# Nanobody mutations against a Vibrio ferredoxin-type domain

The target is a 2Fe-2S ferredoxin-type domain-containing protein from Vibrio, possibly represented here by a single domain.

Target sequence: MTVELVVNNKTNMVTKGESISDKAHSIEGAEFSCLKGKCGRCLVEVINGELGHLSNSELEFLKLMGLATDGKYRLLCQGIAKSNAVVRKF

The site combines a largely hydrophobic helix with nearby loops, and the binder is a nanobody of 116 residues.

Starting nanobody: QVQLVESGGGLVQPGGRLRLSCAASGFVSSLLLIQWYRQSPGTERELVAAIYLIVDKTDYGDSVKGRFTISRDNAKTTVYLEMNSLKPEDTATYYCSAMDRRRFYWGRGTQVTVSS

The predicted pose of the binder on its target:
Amino acid sequence: MTVELVVNNKTNMVTKGESISDKAHSIEGAEFSCLKGKCGRCLVEVINGELGHLSNSELEFLKLMGLATDGKYRLLCQGIAKSNAVVRKF
Amino acid sequence: QVQLVESGGGLVQPGGRLRLSCAASGFVSSLLLIQWYRQSPGTERELVAAIYLIVDKTDYGDSVKGRFTISRDNAKTTVYLEMNSLKPEDTATYYCSAMDRRRFYWGRGTQVTVSS
């Protein structure tokens, strides 16, 4: 079963429940590097939907950046494809 | 817009040291994060060090931890990478990168070569 992940108007189909980091090489519209929630290259703003709980490393990154930790900002590589989501590159 | 210029690269023997500089100019007050990356031919860029400007904290890649130090000057316009105990595997082009709320910025790179 697949869900849509839209990144900067690029539609990506991802298996429901799949870690986005496992498909990082195929996700259009996003930039990835470390895949460990540390570098910030995959930082996005969530416009619609949600990407599961924030990982510990992602939470620390967001706090160090002075960004909200309530799911408005996510490191895409730490996300889980639970339902359709629309995100915008930071 | 922000411009980043790296300097301080060169040829050094194993065990030597170098200090890289990343000079930031333009609208620098909005920067949130400055990072050093490195890349050897045929490889992907590797994160080396980061400084988080809001909280003034640093972090490092595992391969350089304990040998490299990222810091910034009192004016906050220049970020340094102090590289000690250099090894041949540290040979790479080193890039400064910065992030604000809208985009990432890249410098042009400076070459570091560690060889006898």
């Amino acid at each position: 079963m697949t869900v849509e992940l839209v990144v900067n108007n690029k539609t990506n189909m991802v298996t429901k429940g799949e870690s986005i980091s496992d498909k990082a090489h195929s996700i259009e519209g996003a930039e990835f590097s470390c895949l460990k929630g540390k570098c910030g290259r995959c930082l996005v703003e969530v416009i619609n939907g949600e990407l599961g709980h924030l990982s510990n490393s992602e939470l620390e990154f967001l706090k160090l950046m002075g960004l909200a930790t309530d799911g408005k900002y996510r490191l895409l590589c730490q996300g889980i494809a639970k339902s359709n989501a629309v995100v915008r590159k930071f | 817009q922000v411009q980043l210029v790296e300097s301080g690269g060169g040829l050094v023997q194993p065990g030597g040291r170098l200090r890289l500089s990343c000079a930031a100019s333009g609208f620098v007050s909005s920067l949130l994060l400055i990072q050093w990356y490195r890349q050897s031919p045929g490889t992907e860029r590797e994160l080396v060090a980061a400084i988080y400007l809001i909280v003034d904290k640093t972090d490092y890649g595992d391969s350089v931890k304990g040998r490299f130090t990222i810091s910034r000057d009192n004016a906050k316009t220049t970020v340094y990478l102090e590289m000690n105990s250099l090894k041949p595997e540290d040979t790479a082009t080193y890039y400064c990168s910065a992030m604000d709320r809208r985009r990432f910025y890249w410098g042009r790179g400076t070459q570091v070569t560690v060889s006898s």

Both chains are numbered sequentially, without an antibody scheme. The target's helix presents Phe61, Leu64 and Met65, while its loops supply Lys38, Cys39, Gly40, Arg41 and Phe90. All structures and binding effects here are predictions, and none comes from an experiment. Each candidate is made from, and compared with, the parent, the best design up to that point.

## 1. Position 104 in CDR3

The first candidate has tryptophan in place of Phe104, which rests against the target's Gly40 and Arg41. Predicted affinity rises, and this becomes the parent. Trp104 keeps the same partners, and its broader ring probably covers more of the exposed glycine backbone and the arginine side chain.

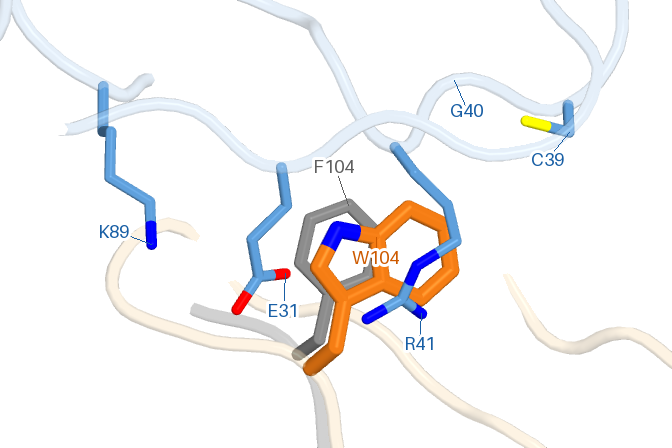
Tryptophan (orange) in place of Phe104 (gray), with target residues in blue, including Gly40 and Arg41. Each close-up shows one of several predicted models, with close polar atoms joined by dashes; only those that persist from model to model count as bonds in the text.

## 2. Position 52 in CDR2

Asparagine goes in place of Tyr52, whose ring lies against the target's Phe61, Leu64 and Met65. The candidate is a poorer predicted binder. Asn52 reaches only Leu64. The binder's Arg101 gains a hydrogen bond to the Met65 backbone, but both it and binder Leu32 lose touch with Phe90. A small polar amide seems a weak substitute for a ring on this hydrophobic patch.

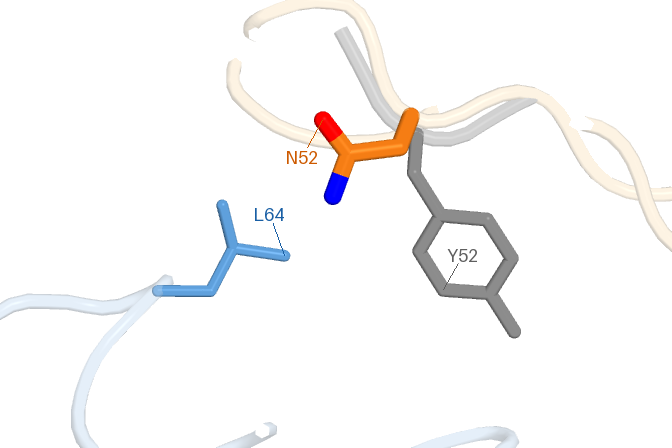
Asparagine in place of Tyr52 near target Leu64, with the old binder overlaid on the new pose.

## 3. Position 99 in CDR3

This candidate carries alanine in place of Met99, which touches the target's Met65 and Phe90. Predicted affinity is lower. Ala99 makes no lasting contact, probably because a methyl group is too short to fill the space between them.

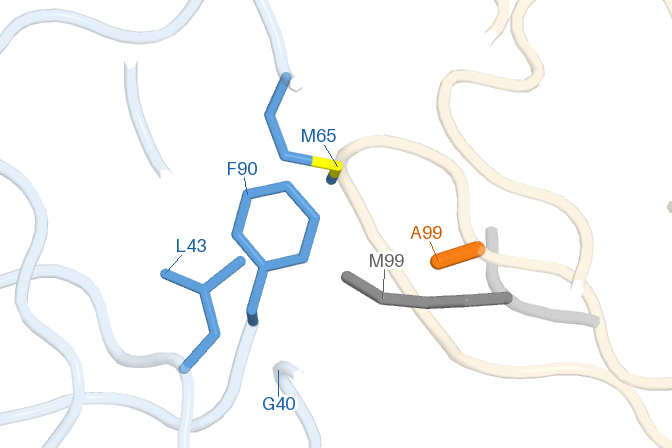
Alanine in place of Met99, with target Gly40, Leu43, Met65 and Phe90.

## 4. Positions 55 and 101 in CDR2 and CDR3

Two mutations come together: methionine in place of Val55, which contacts target Leu64, and serine in place of Arg101, which leans on target Phe90. The pair is predicted to be neutral and is not kept. Met55 still meets Leu64, while Ser101 only grazes Phe90. Both positions may be tolerant, or a gain may cancel a loss.

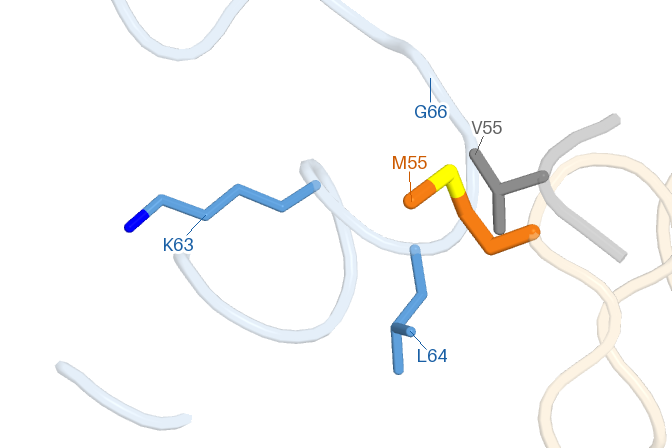
Methionine in place of Val55, with target Lys63, Leu64 and Gly66.

## 5. Position 52 in CDR2

Next is tryptophan in place of Tyr52, the ring covering target Phe61, Leu64 and Met65. Predicted affinity is higher, and Trp52 joins Trp104 in the parent.

The new ring keeps those partners, but contacts shift around it. Binder Lys57 trades Leu64 for a salt bridge with Glu60, binder Asp62 pairs with Lys36, and the backbone of binder Leu47 hydrogen-bonds to Ser33. The binder's Leu32 leaves Phe90, and its Leu33 leaves Met65. The gain could reflect the larger hydrophobic surface, the new polar contacts or both.

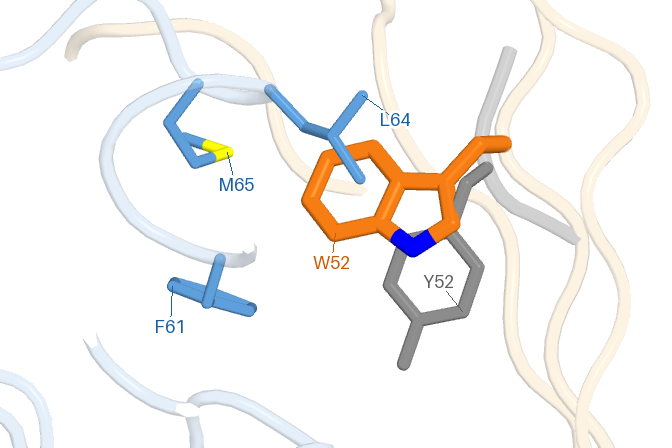
Tryptophan in place of Tyr52 beside target Phe61, Leu64 and Met65, with the old binder overlaid on the new pose.

## 6. Position 99 in CDR3

The mutation is phenylalanine in place of Met99, which sits against target Met65 and Phe90. Predicted affinity falls sharply, and the binder can no longer be placed reliably. With no contacts to inspect, one possibility is that a rigid ring lacks room in this parent, where bulky Trp52 also presses on Met65.

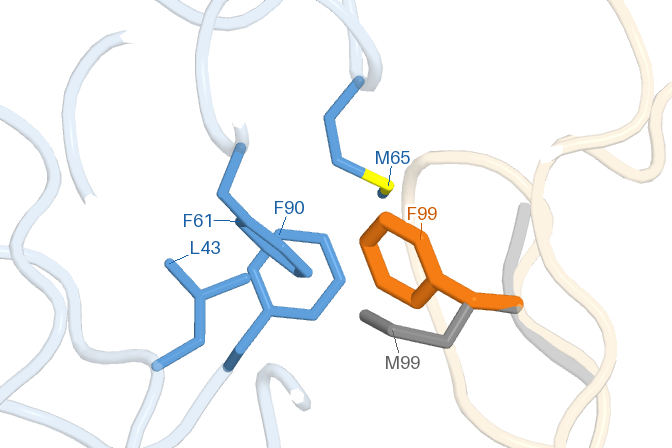
Phenylalanine in place of Met99, overlaid on the earlier design's pose, with target Leu43, Phe61, Met65 and Phe90.

## 7. Position 33 in CDR1

Serine goes in place of Leu33, a neighbor of the target's Phe61. This candidate is a much poorer predicted binder, and its position on the target is uncertain. A small hydroxyl side chain probably cannot provide the nonpolar cover that leucine gives the phenyl ring.

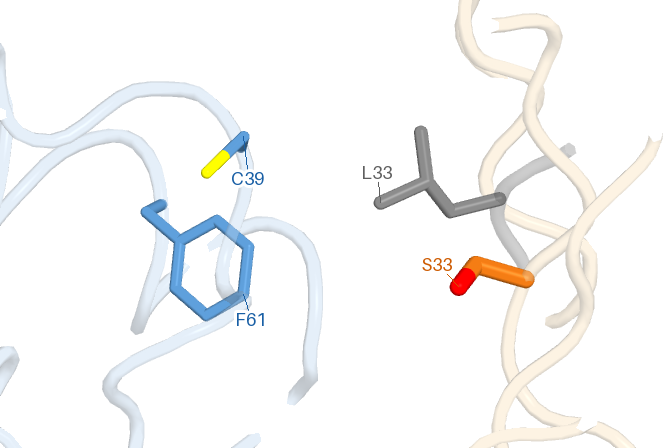
Serine in place of Leu33, with target Cys39 and Phe61.

## 8. Position 97 in CDR3

Here asparagine stands in place of Ser97, which hydrogen-bonds to target Arg41 in the starting design but has no persistent contact in this parent. The mutation is predicted to be deleterious. Asn97 only brushes Arg41. The larger amide may fit poorly, though the contacts give no clear explanation.

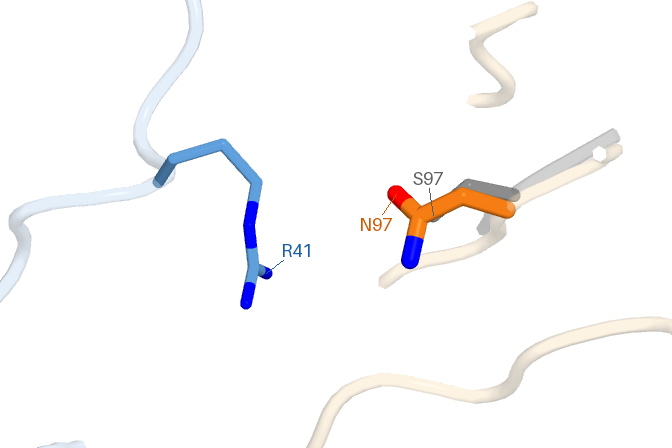
Asparagine in place of Ser97, next to target Arg41.

## 9. Positions 57 and 59 in CDR2

This candidate has threonine in place of Lys57 and serine in place of Asp59. The old residues form salt bridges with target Glu60 and Lys38, respectively. In predicted affinity, it scores below the parent. Neither short, uncharged replacement stays in contact with the target. Lost charge pairing is the likely cost, but it cannot be assigned to either mutation alone.

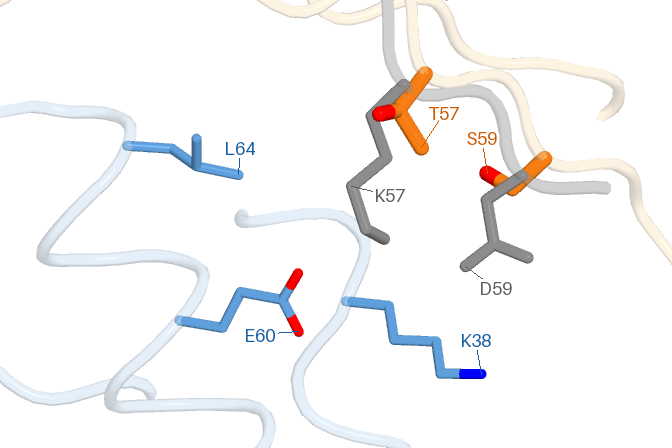
Threonine in place of Lys57 and serine in place of Asp59, with target Lys38, Glu60 and Leu64.

## 10. Position 103 in CDR3

Leucine is tried in place of Arg103, which makes only glancing contact with target Phe90. Predicted affinity falls. Leu103 does not engage the target. So faint a contact hardly explains the result, and the arginine may instead contribute through its charge or the shape of the loop.

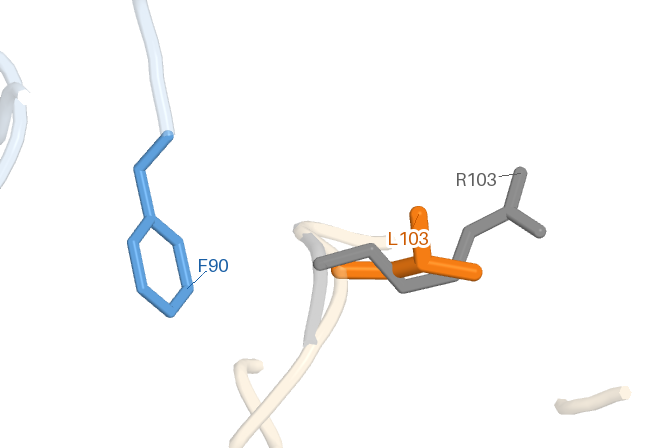
Leucine in place of Arg103, with target Phe90.

## 11. Position 104 in CDR3

Phenylalanine returns in place of Trp104, which lies over target Gly40 and Arg41. Predicted affinity is far lower. Phe104 keeps both partners and also reaches Phe90, while binder Leu47 loses its backbone hydrogen bond to Ser33. These changes do not account for the size of the drop, but its direction agrees with candidate 1: this surface appears to favor the larger ring.

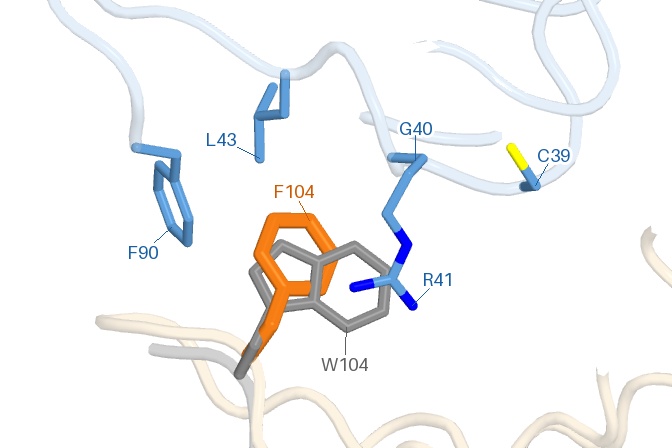
Phenylalanine in place of Trp104, with target Cys39, Gly40, Arg41, Leu43 and Phe90.

## 12. Positions 52 and 99 in CDR2 and CDR3

This candidate combines phenylalanine in place of Trp52, which touches target Phe61, Leu64 and Met65, with phenylalanine in place of Met99, which touches Met65 and Phe90. It is a better predicted binder, and both mutations pass into the parent.

Phe52 keeps the same helix partners, while Phe99 adds Leu43 to Met65 and Phe90. Binder Leu33 regains Met65, and the binder's Gln35 and Tyr37 form hydrogen bonds to Arg41. The Leu47 bond to Ser33 and the Val55 contact with Leu64 disappear.

Phe99 is strongly disfavored beside Trp52 in candidate 6, so its effect depends on position 52. The smaller ring there plausibly leaves it room around Met65. Phe52 is not tested alone, so the gain belongs to the pair.

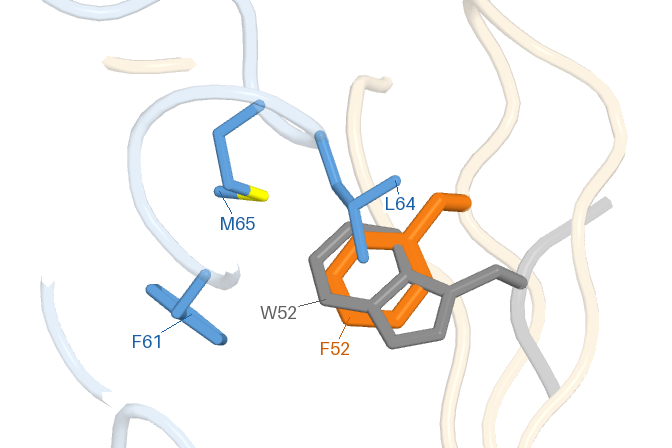
Phenylalanine in place of Trp52, with target Phe61, Leu64 and Met65.

## 13. Position 102 in CDR3

Alanine goes in place of Arg102, which lightly touches target Phe90. Predicted affinity is essentially unchanged, and the parent stays. Ala102 makes a similarly marginal contact, suggesting that the long charged side chain adds little.

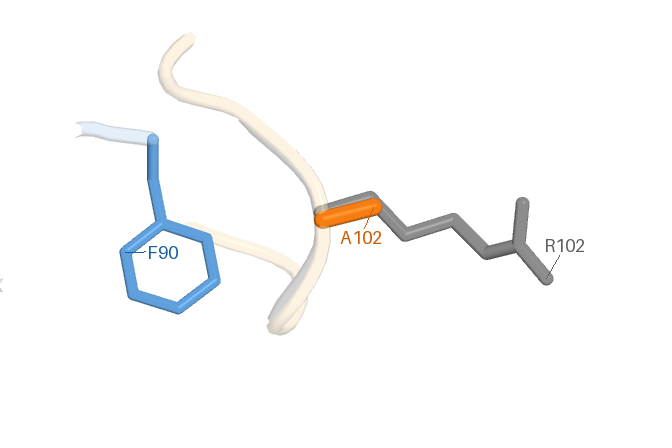
Alanine in place of Arg102, with target Phe90.

## 14. Position 52 in CDR2

The candidate has proline in place of Phe52, the ring against target Phe61, Leu64 and Met65. The mutation is predicted to be strongly deleterious. Pro52 has no stable contact with the target, and binder Lys57 loses Leu64. Other binder residues gain contacts, Leu47 with Ser33, Val55 with Leu64 and Arg101 with Gly66, but these do not compensate. Proline probably leaves the helix patch uncovered and may also distort CDR2.

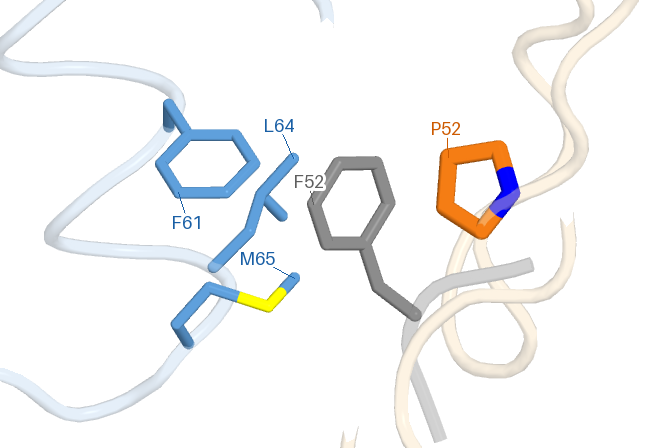
Proline in place of Phe52, with target Phe61, Leu64 and Met65.

## 15. Position 32 in CDR1

Phenylalanine stands in place of Leu32, which contacts target Met65. In predicted affinity, the candidate scores far below the parent. Phe32 still meets Met65, but binder Tyr37 loses its hydrogen bond to Arg41. Another ring near Met65 may crowd the interface, though the contacts explain the large loss only in part.

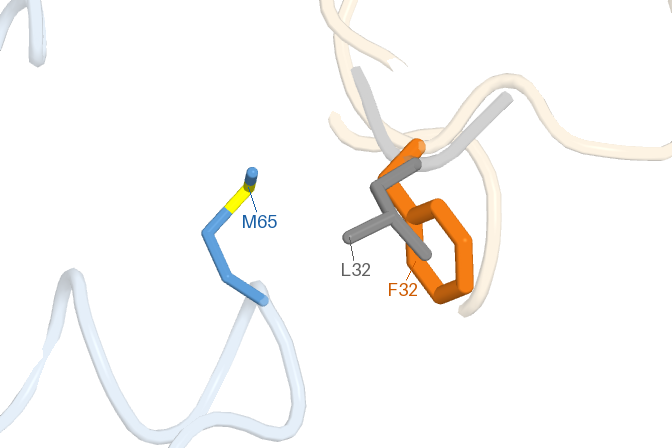
Phenylalanine in place of Leu32, beside target Met65.

## 16. Positions 102 and 104 in CDR3

Aspartate goes in place of Arg102, which skims target Phe90, and valine in place of Trp104, which covers Gly40, Arg41 and Phe90. Predicted affinity falls steeply, and no dependable binding arrangement emerges. Candidates 11 and 13 make the loss of tryptophan the likelier cause, but the charge reversal at 102 could also contribute.

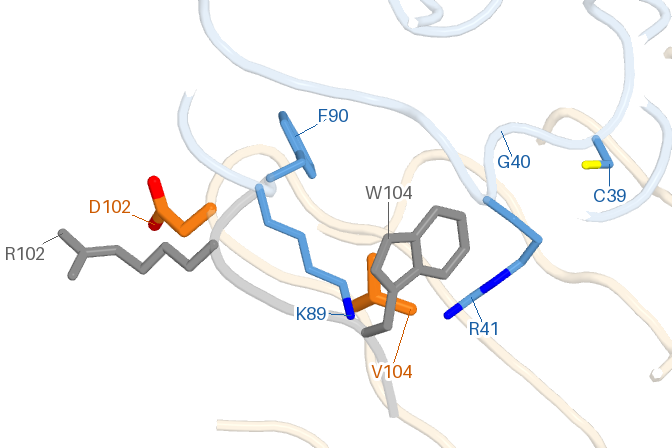
Valine in place of Trp104 and aspartate in place of Arg102, with target Cys39, Gly40, Arg41, Lys89 and Phe90.

## The resulting design

Candidate 12 is the best overall, differing from the start by Phe52, Phe99 and Trp104. Its predicted affinity is far higher than that of the starting design, and its modelled interface is moderately confident.

Final nanobody: QVQLVESGGGLVQPGGRLRLSCAASGFVSSLLLIQWYRQSPGTERELVAAIFLIVDKTDYGDSVKGRFTISRDNAKTTVYLEMNSLKPEDTATYYCSAFDRRRWYWGRGTQVTVSS

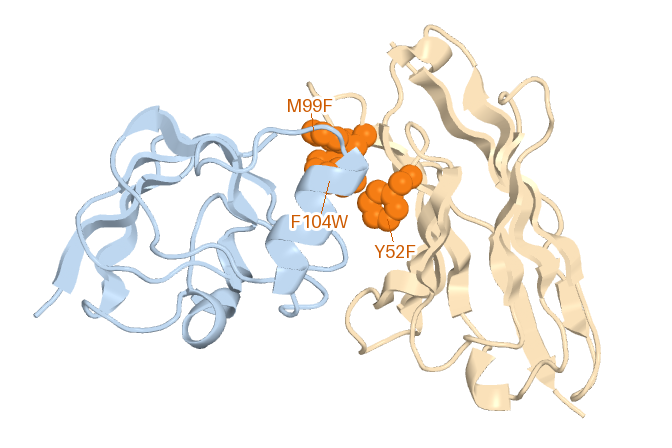
The final complex, with the target in pale blue, the binder in pale orange and side chains that differ from the start as orange spheres.

## What this target wants

The predictions favor closely fitted hydrophobic cover for the target's Phe61, Leu64 and Met65. On the binder, that means an aromatic ring at 52, leucines at 32 and 33, and a large nonpolar side chain at 99 reaching toward target Phe90. Positions 52 and 99 are best chosen together: tryptophan at 52 works with methionine at 99, and the two phenylalanines do better still.

Over target Gly40 and Arg41, the predictions favor tryptophan at binder position 104, with Gln35, Tyr37 and a small Ser97 hydrogen-bonding to the arginine and Trp106 resting against it. They also favor keeping binder Arg103 and the charged pair Lys57 and Asp59, although only Lys57 retains its salt bridge in the final model. Position 102 tolerates alanine.

The changes to avoid, by these predictions, are small side chains at 33, 52 or 99, anything tried smaller than tryptophan at 104, and excess bulk around target Met65, such as Phe32 or Trp52 combined with Phe99.